# Mutating a minibinder against a putative Flavobacteriales endonuclease

The target is a putative endonuclease from Flavobacteriales: MKNYYVYIIKCSDKSYYVGITNNIERRIFEHQEGIDPYSYTFKRRPIELMFKKEFINVDQAIQFEKQLKGWSRKKKEAIINNQWDKLSELSKNNQDSSTGSE

The starting binder: EPEPLITPRQKKRVLELIQKTKEKHPQVKKQMDVVEEVVKGMTSYADVFILVANKLMDYLGDADADLYMELYDIHLNQ

Co-folded model of the target and the binder:
């Protein structure tokens, strides 16, 4: 049985990178050590793991990763701080959500 | 539970996406040639998805978001 992780890292330029992996320790090591000099994170090291969520079902992991990539910075910060209930409020108050009532 | 296996249809569509990526972005062709060879030998659907998603982000970043969306479409429209 394999587990999957969807995660957020904070790069040195303060940007957030959303990723998916089946080996979080190995993937974070690859980011930090600059194994691939062509990667987005290579020149944005050091990176910091800010959030991870474990899934048994890969379909759920992929759906969550897609959803998370589309979220605003404030929504990403809310889940980093374990404030899931703020997501509805942030959608109503966020300019990116023009239909934020309801 | 056993890992989901990649179907022949899914693998064909992933390889086509890799080829499109090389055609649209010749500067990453050599890197994507390596990705293509690895994908051909893989049997795990999750491993293929994770590898390709990571490499598209690693090499292209925000330069071509449509390619990421095509990968998700392969996932959704098996």
């Amino acid at each position: 049985m394999k587990n999957y992780y969807v995660y957020i890292i904070k790069c040195s330029d303060k940007s957030y990178y959303v990723g998916i992996t089946n080996n979080i320790e190995r993937r974070i090591f690859e980011h930090q050590e600059g194994i691939d000099p062509y990667s987005y994170t290579f020149k944005r090291r050091p990176i910091e793991l800010m959030f991870k969520k474990e899934f048994i079902n890969v379909d759920q992991a992929i759906q969550f990763e897609k959803q998370l990539k589309g979220w605003s910075r404030k929504k990403k910060e809310a889940i980093i701080n374990n404030q899931w209930d703020k997501l509805s409020e942030l959608s109503k108050n966020n300019q990116d959500s023009s239909t934020g009532s309801e | 539970e056993p890992e989901p296996l990649i179907t022949p249809r899914q693998k064909k569509r992933v390889l086509e996406l890799i080829q499109k990526t090389k055609e649209k972005h010749p500067q990453v062709k050599k890197q994507m040639d390596v990705v293509e060879e690895v994908v051909k030998g893989m049997t795990s659907y999750a491993d293929v998805f994770i590898l390709v998603a990571n490499k598209l982000m690693d090499y292209l970043g925000d330069a071509d978001a449509d390619l990421y969306m095509e990968l998700y479409d392969i996932h959704l429209n098996q």

All structures and binding changes here are computed predictions, not measurements.

## E3R, Y59E and Y68W

Suppose we introduce E3R, Y59E and Y68W into the starting binder, our first template. What happens to binding?

Predicted binding falls sharply, and the template stays. The variant has no reliable bound arrangement, so only its old contacts offer clues. E3 pairs with target K2, while Y59 hydrogen-bonds to target D36 and rests against Y38. Both new charges could repel those former partners. Y68 only grazes target K69.

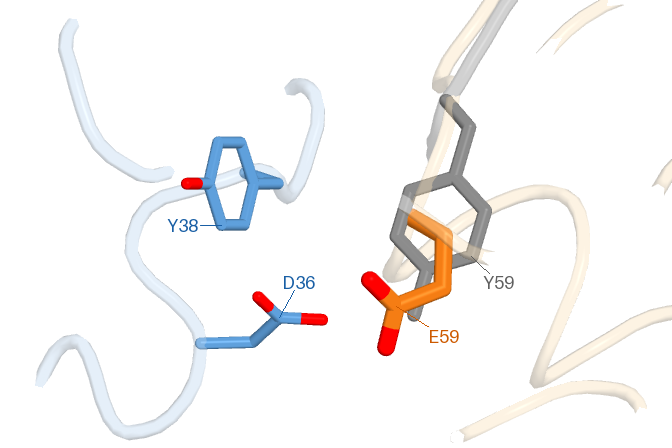
Y59E beside target D36 and Y38, with the old side chain gray, the new one orange and target residues blue. Only one of the repeated predictions is pictured each time, with dashes for its possible hydrogen bonds; the text follows the consensus of the predictions, so the two can differ.

## L51H, M57R and H75R

Would you keep the L51H, M57R, H75R variant or drop it?

Either way; predicted binding hardly shifts, so the template stands. R57 keeps methionine's contact with target Y17 and adds a hydrogen bond to the V18 backbone and a salt bridge to E65, but nearby K69 may repel it. R75 trades contact with target D59 and I62 for a salt bridge to D59. Position 51 stays off the interface.

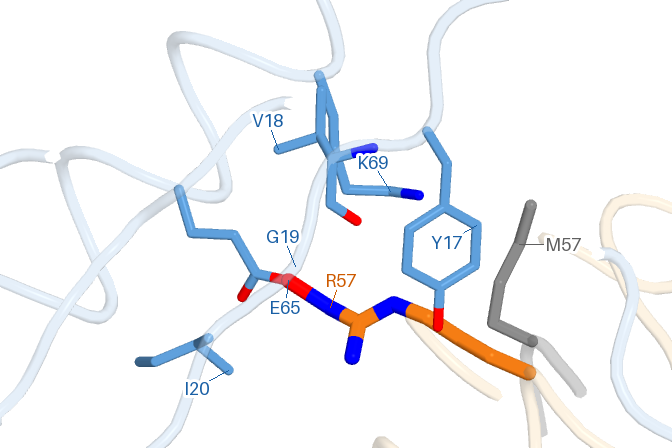
M57R among target Y17, V18, E65 and K69.

## N54Q and M57N

If the N54Q, M57N variant were built, would it beat the template?

Most likely, yes: predicted binding improves, and it becomes the template. Q54 still lies against target R27 and now hydrogen-bonds to the I20 backbone. N57 keeps the contact with target Y17 and hydrogen-bonds to K69 and the V18 backbone. Neutral amides seem suited to this strand's exposed backbone.

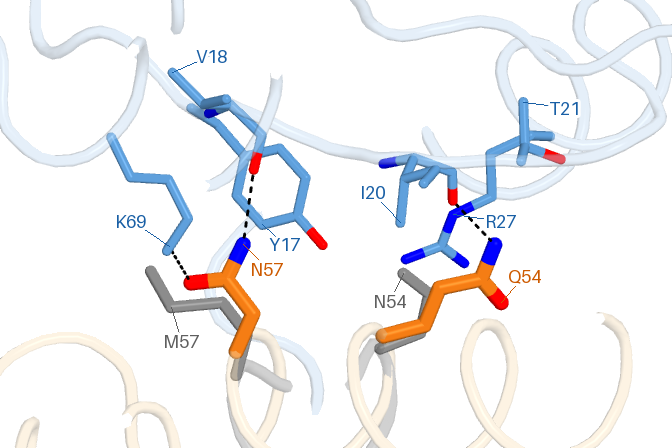
M57N and N54Q near target Y17, V18, I20, R27 and K69.

## P4R, M69E and H75F

What happens to binding when P4R, M69E and H75F go in?

Predicted binding rises greatly, and all three mutations carry forward. R4 forms a salt bridge to target D59, where proline had no lasting contact. E69 turns simple contact with target K66 into another salt bridge. F75 withdraws from target D59 and only brushes I62, while binder Y45 gains contact with V58 and a hydrogen bond to D59. Charge matching plausibly helps, though no mutation is isolated.

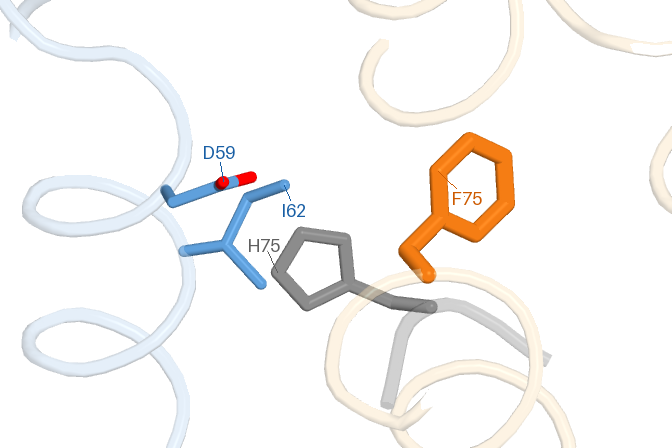
H75F beside target D59 and I62.

## I50V, D58A and Y59G

Is the I50V, D58A, Y59G variant one to keep?

Drop it; predicted binding suffers badly. I50 nestles among target Y4, I20, T21 and N22, which the shorter valine scarcely reaches. A58 loses the salt bridge to target R27 and hydrogen bonds to Y17 and the Y40 backbone. G59 gives up target D36 and most contact with Y38. Shrinking all three probably hollows out the interface.

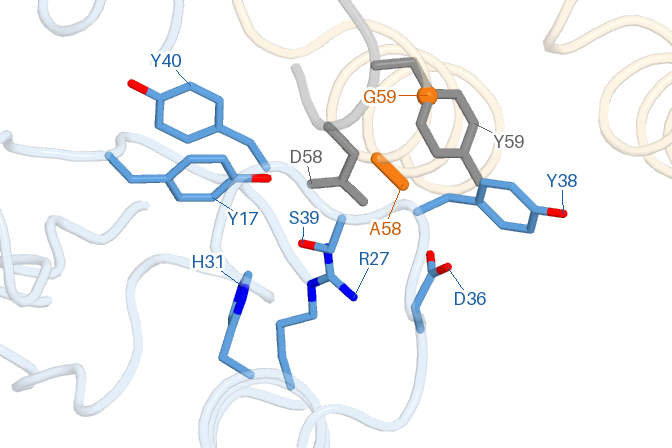
D58A and Y59G facing target Y17, R27, D36, Y38 and Y40.

## F49K, N57P and Y72H

Would a binder with F49K, N57P and Y72H outdo the template?

Probably not; it is predicted to fall far short. K49 gains a salt bridge to target D59 but abandons I20, one of two isoleucines that phenylalanine covers. P57 loses the hydrogen bonds to target V18 and K69, and proline may strain the helix. H72 preserves tyrosine's contacts, making it a less likely cause.

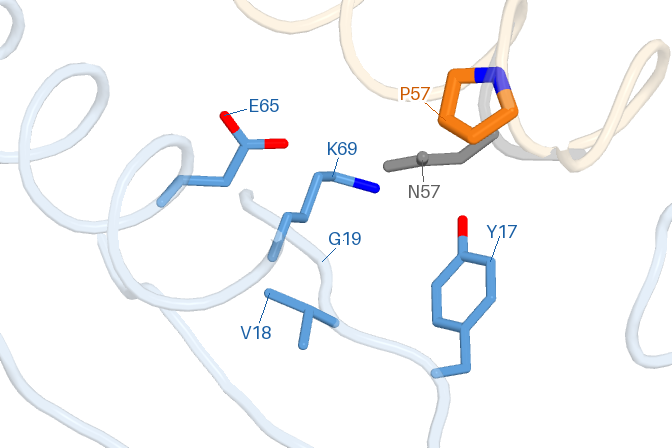
N57P near target Y17, V18, E65 and K69.

## T21V, A65P and Y68P

Say we introduce T21V, A65P and Y68P. How does binding respond?

Predicted binding increases, and this variant becomes the template. Binder positions 21 and 65 make no regular contact before or after, and P68 touches target K69 as tyrosine did. These contacts don't explain the gain. The prolines might help set the start of the binder's fourth helix.

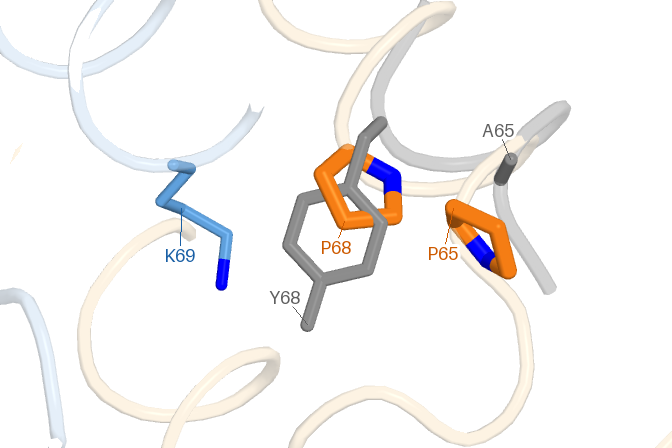
Y68P and A65P, with target K69.

## E3P, D58Y and L76Y

Would you keep E3P, D58Y and L76Y?

Drop them; modelled binding is much weaker. P3 forfeits the salt bridge to target K2. Y58 touches target H31 and hydrogen-bonds to R27, but loses the charge pairing there and the bond to Y17. Y76 keeps leucine's contact with target Q63 but leaves I62. The two lost salt bridges may matter most.

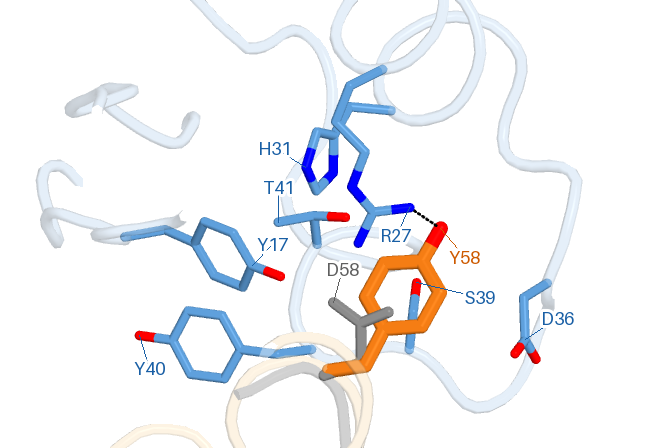
D58Y among target Y17, R27, H31, S39 and Y40.

## A46L and N57D

Assuming the A46L, N57D variant were built, would it bind better than the template?

Probably not; the prediction is far worse. In this template, N57 also hydrogen-bonds to target E65. Aspartate gains a salt bridge to target K69, but loses the V18 backbone bond and sets a negative charge beside E65. L46 adds target I62 to alanine's contacts with Y4 and V58, yet binder I50 loses Y4, which suggests crowding.

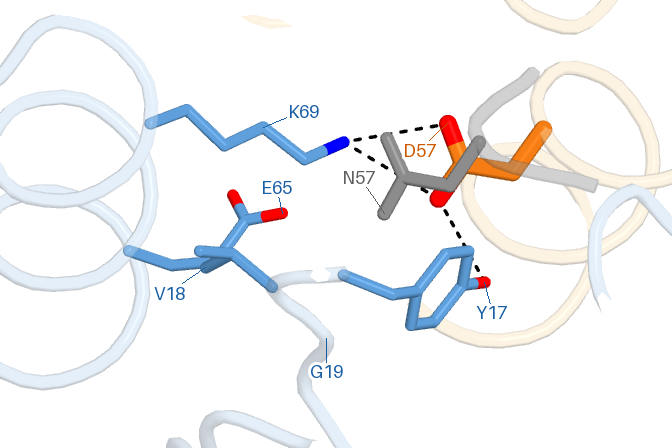
N57D near target V18, E65 and K69.

## R4P, Q54N and N57M

What happens to binding if R4P, Q54N and N57M restore three starting residues?

Predicted binding decreases, so the template stays. P4 loses the salt bridge to target D59. M57 retains target Y17 but none of asparagine's hydrogen bonds. N54 holds the same contacts as glutamine, including the bond to the target's I20 backbone, so positions 4 and 57 are the likelier causes.

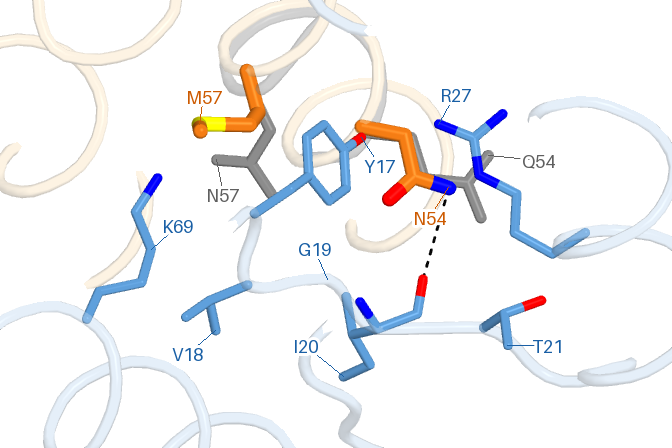
N57M and Q54N near target Y17, V18, I20, R27 and K69.

## Q31A and L76M

Should the Q31A, L76M variant be kept or dropped?

Drop it; predicted binding suffers. A31 still touches target Y38, and M76 adds target K66 to leucine's contacts with I62 and Q63. Binder Y45 no longer lies against target D59, but otherwise the contacts give little reason for the decline.

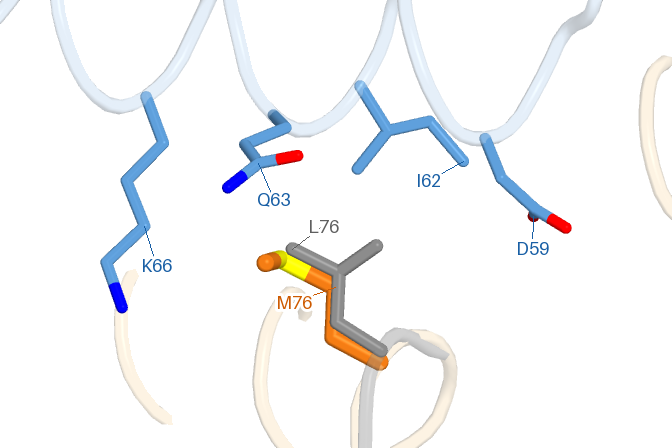
L76M beside target I62, Q63 and K66.

## D58W and Y72A

Would the D58W, Y72A variant beat the template?

Probably not; it is expected to fall short. W58 spreads across target R27, E30, H31, I35 and D36, hydrogen-bonding to D36, but gives up the R27 salt bridge. Binder K55 also loses its pairing with target D36, and A72 loses the hydrogen bond to target E65. The broader contact apparently fails to repay these losses.

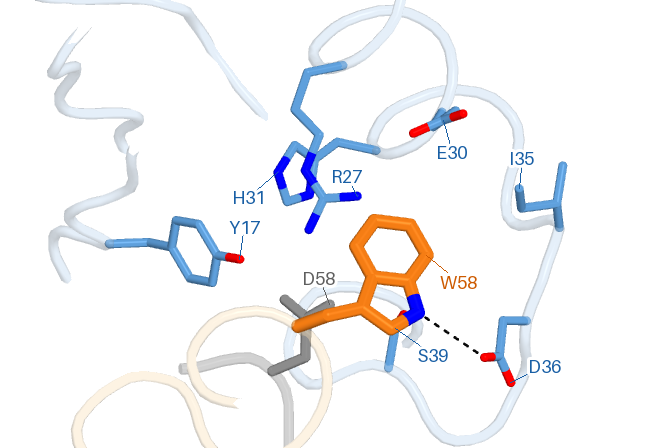
D58W among target R27, E30, H31, I35 and D36.

## Q54N, N57M and P68Y

Suppose we make Q54N, N57M and P68Y. Where does binding go?

Down, by prediction, and the template stays. N54 and Y68 preserve their predecessors' contacts, while M57 again sheds the hydrogen bonds to target V18, E65 and K69. With binder R4 intact this time, the case for N57 grows, though the mutation is still not isolated.

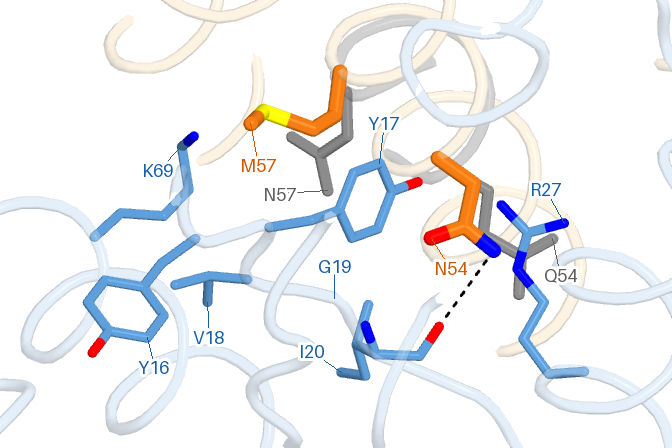
N57M and Q54N beside target Y17, V18, I20, R27 and K69.

## F49V, D58F and G61Q

Would you hold on to F49V, D58F and G61Q?

Drop them; predicted binding weakens greatly. V49 touches target V58 and I62 but loses I20. F58 rests against target R27 with no charge to pair with it, and binder K55 again loses its salt bridge to target D36. Q61 reaches target Y17, which glycine did not, but that seems too little to compensate.

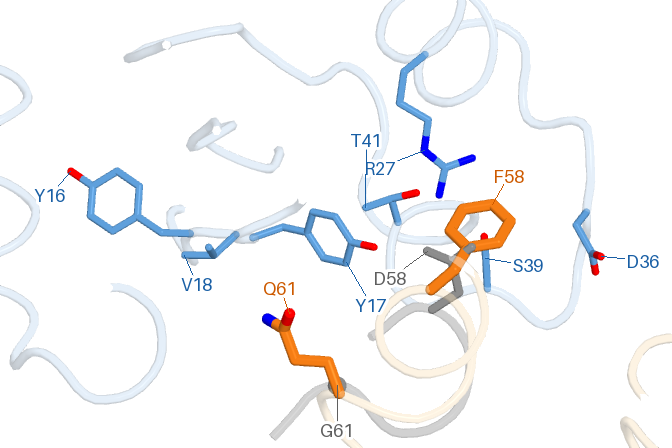
D58F and G61Q near target Y17, R27, D36 and S39.

## A46T and D58H

If built, would the A46T, D58H variant bind more tightly than the template?

Probably not; it is predicted to trail far behind. H58 hydrogen-bonds to target R27 and D36, but the salt bridges that binder positions 58 and 55 made with them vanish. T46 keeps alanine's contacts with target Y4 and V58, although its branched, polar side chain may suit that greasy spot poorly.

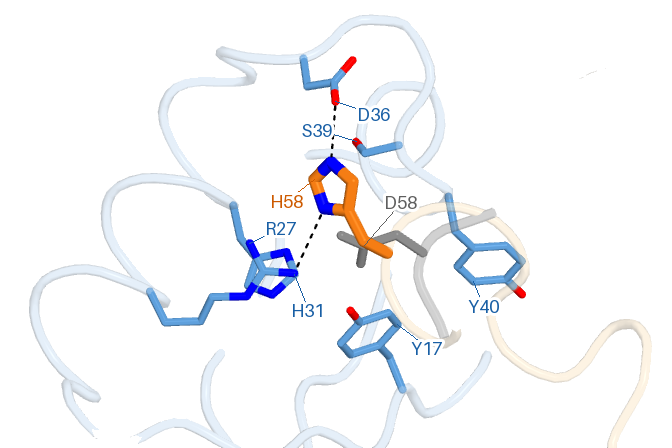
D58H among target Y17, R27, D36 and S39.

## R4Y and D58E

What do R4Y and D58E do to binding?

Predicted binding decreases, and the template stays. Y4 on the binder touches target V58 but surrenders the salt bridge to D59. E58 keeps the salt bridge to target R27 yet loses the hydrogen bond to Y17, so length may matter as well as charge. Either mutation could be responsible.

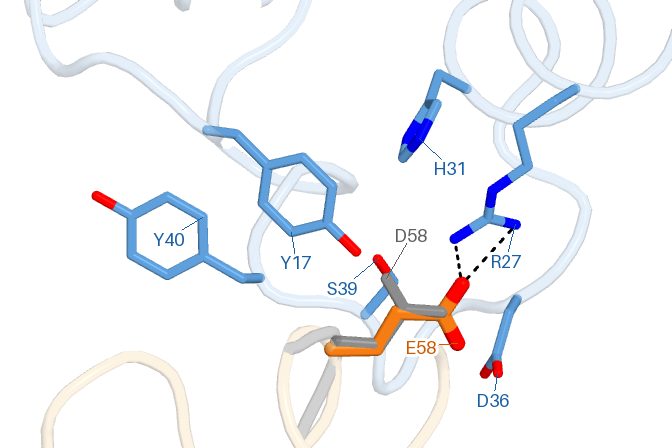
D58E near target Y17, R27, D36 and S39.

## L5E, K12E and K30E

Would you keep the L5E, K12E, K30E variant or drop it?

Either way; predicted binding stays about level, so the template stands. None of these positions engages the target consistently before or after, which probably explains why the extra negative charge is tolerated.

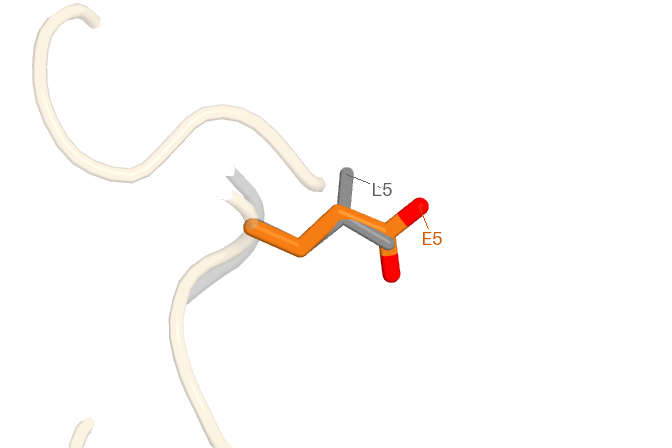
L5E, with no target residue close enough to be drawn.

## What does this target want from a binder?

The best design is the template from the T21V, A65P, Y68P step, which also carries P4R, N54Q, M57N, M69E and H75F. It is predicted to bind far better than the start, with a confidently modelled interface.

Its sequence: EPERLITPRQKKRVLELIQKVKEKHPQVKKQMDVVEEVVKGMTSYADVFILVAQKLNDYLGDADPDLPEELYDIFLNQ

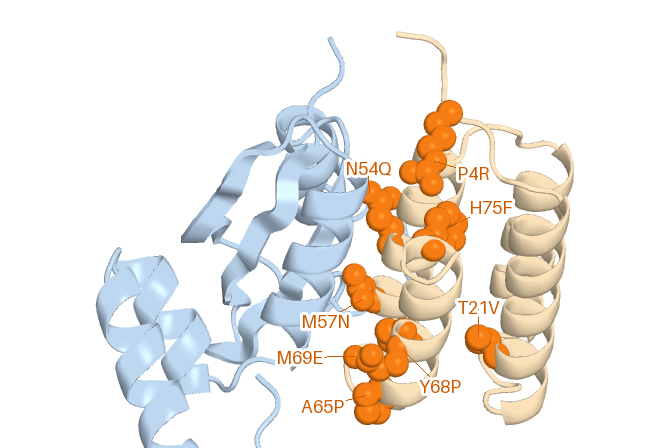
The final complex, target pale blue and binder pale orange, with side chains that differ from the start as orange spheres.

Every step combines mutations, so preferences at single positions are inferences. The predictions favor an interface carried by the binder's third helix. At its hydrophobic end, a small A46 fits against target Y4 and V58, F49 covers target I20 and I62, and I50 fills the space by target Y4 and I20 to N22.

Further along, they favor polar side chains: an amide at 54 for the target's I20 backbone, and a neutral N57 for the V18 backbone and the oppositely charged E65 and K69. D58 links target R27 and Y17, and every variant replacing it is predicted to bind more weakly. Y59 meets target D36 and Y38.

Around this core, the favored design pairs binder E3, R4, K55 and E69 with target K2, D59, D36 and K66, respectively. Binder Y45 and Y72 hydrogen-bond to target D59 and E65, and L76 covers target I62 and Q63.

The predictions argue against enlarging A46, shrinking F49 or I50, putting proline, aspartate or methionine at 57, stripping the ring from Y59, and trading salt bridges for aromatic bulk.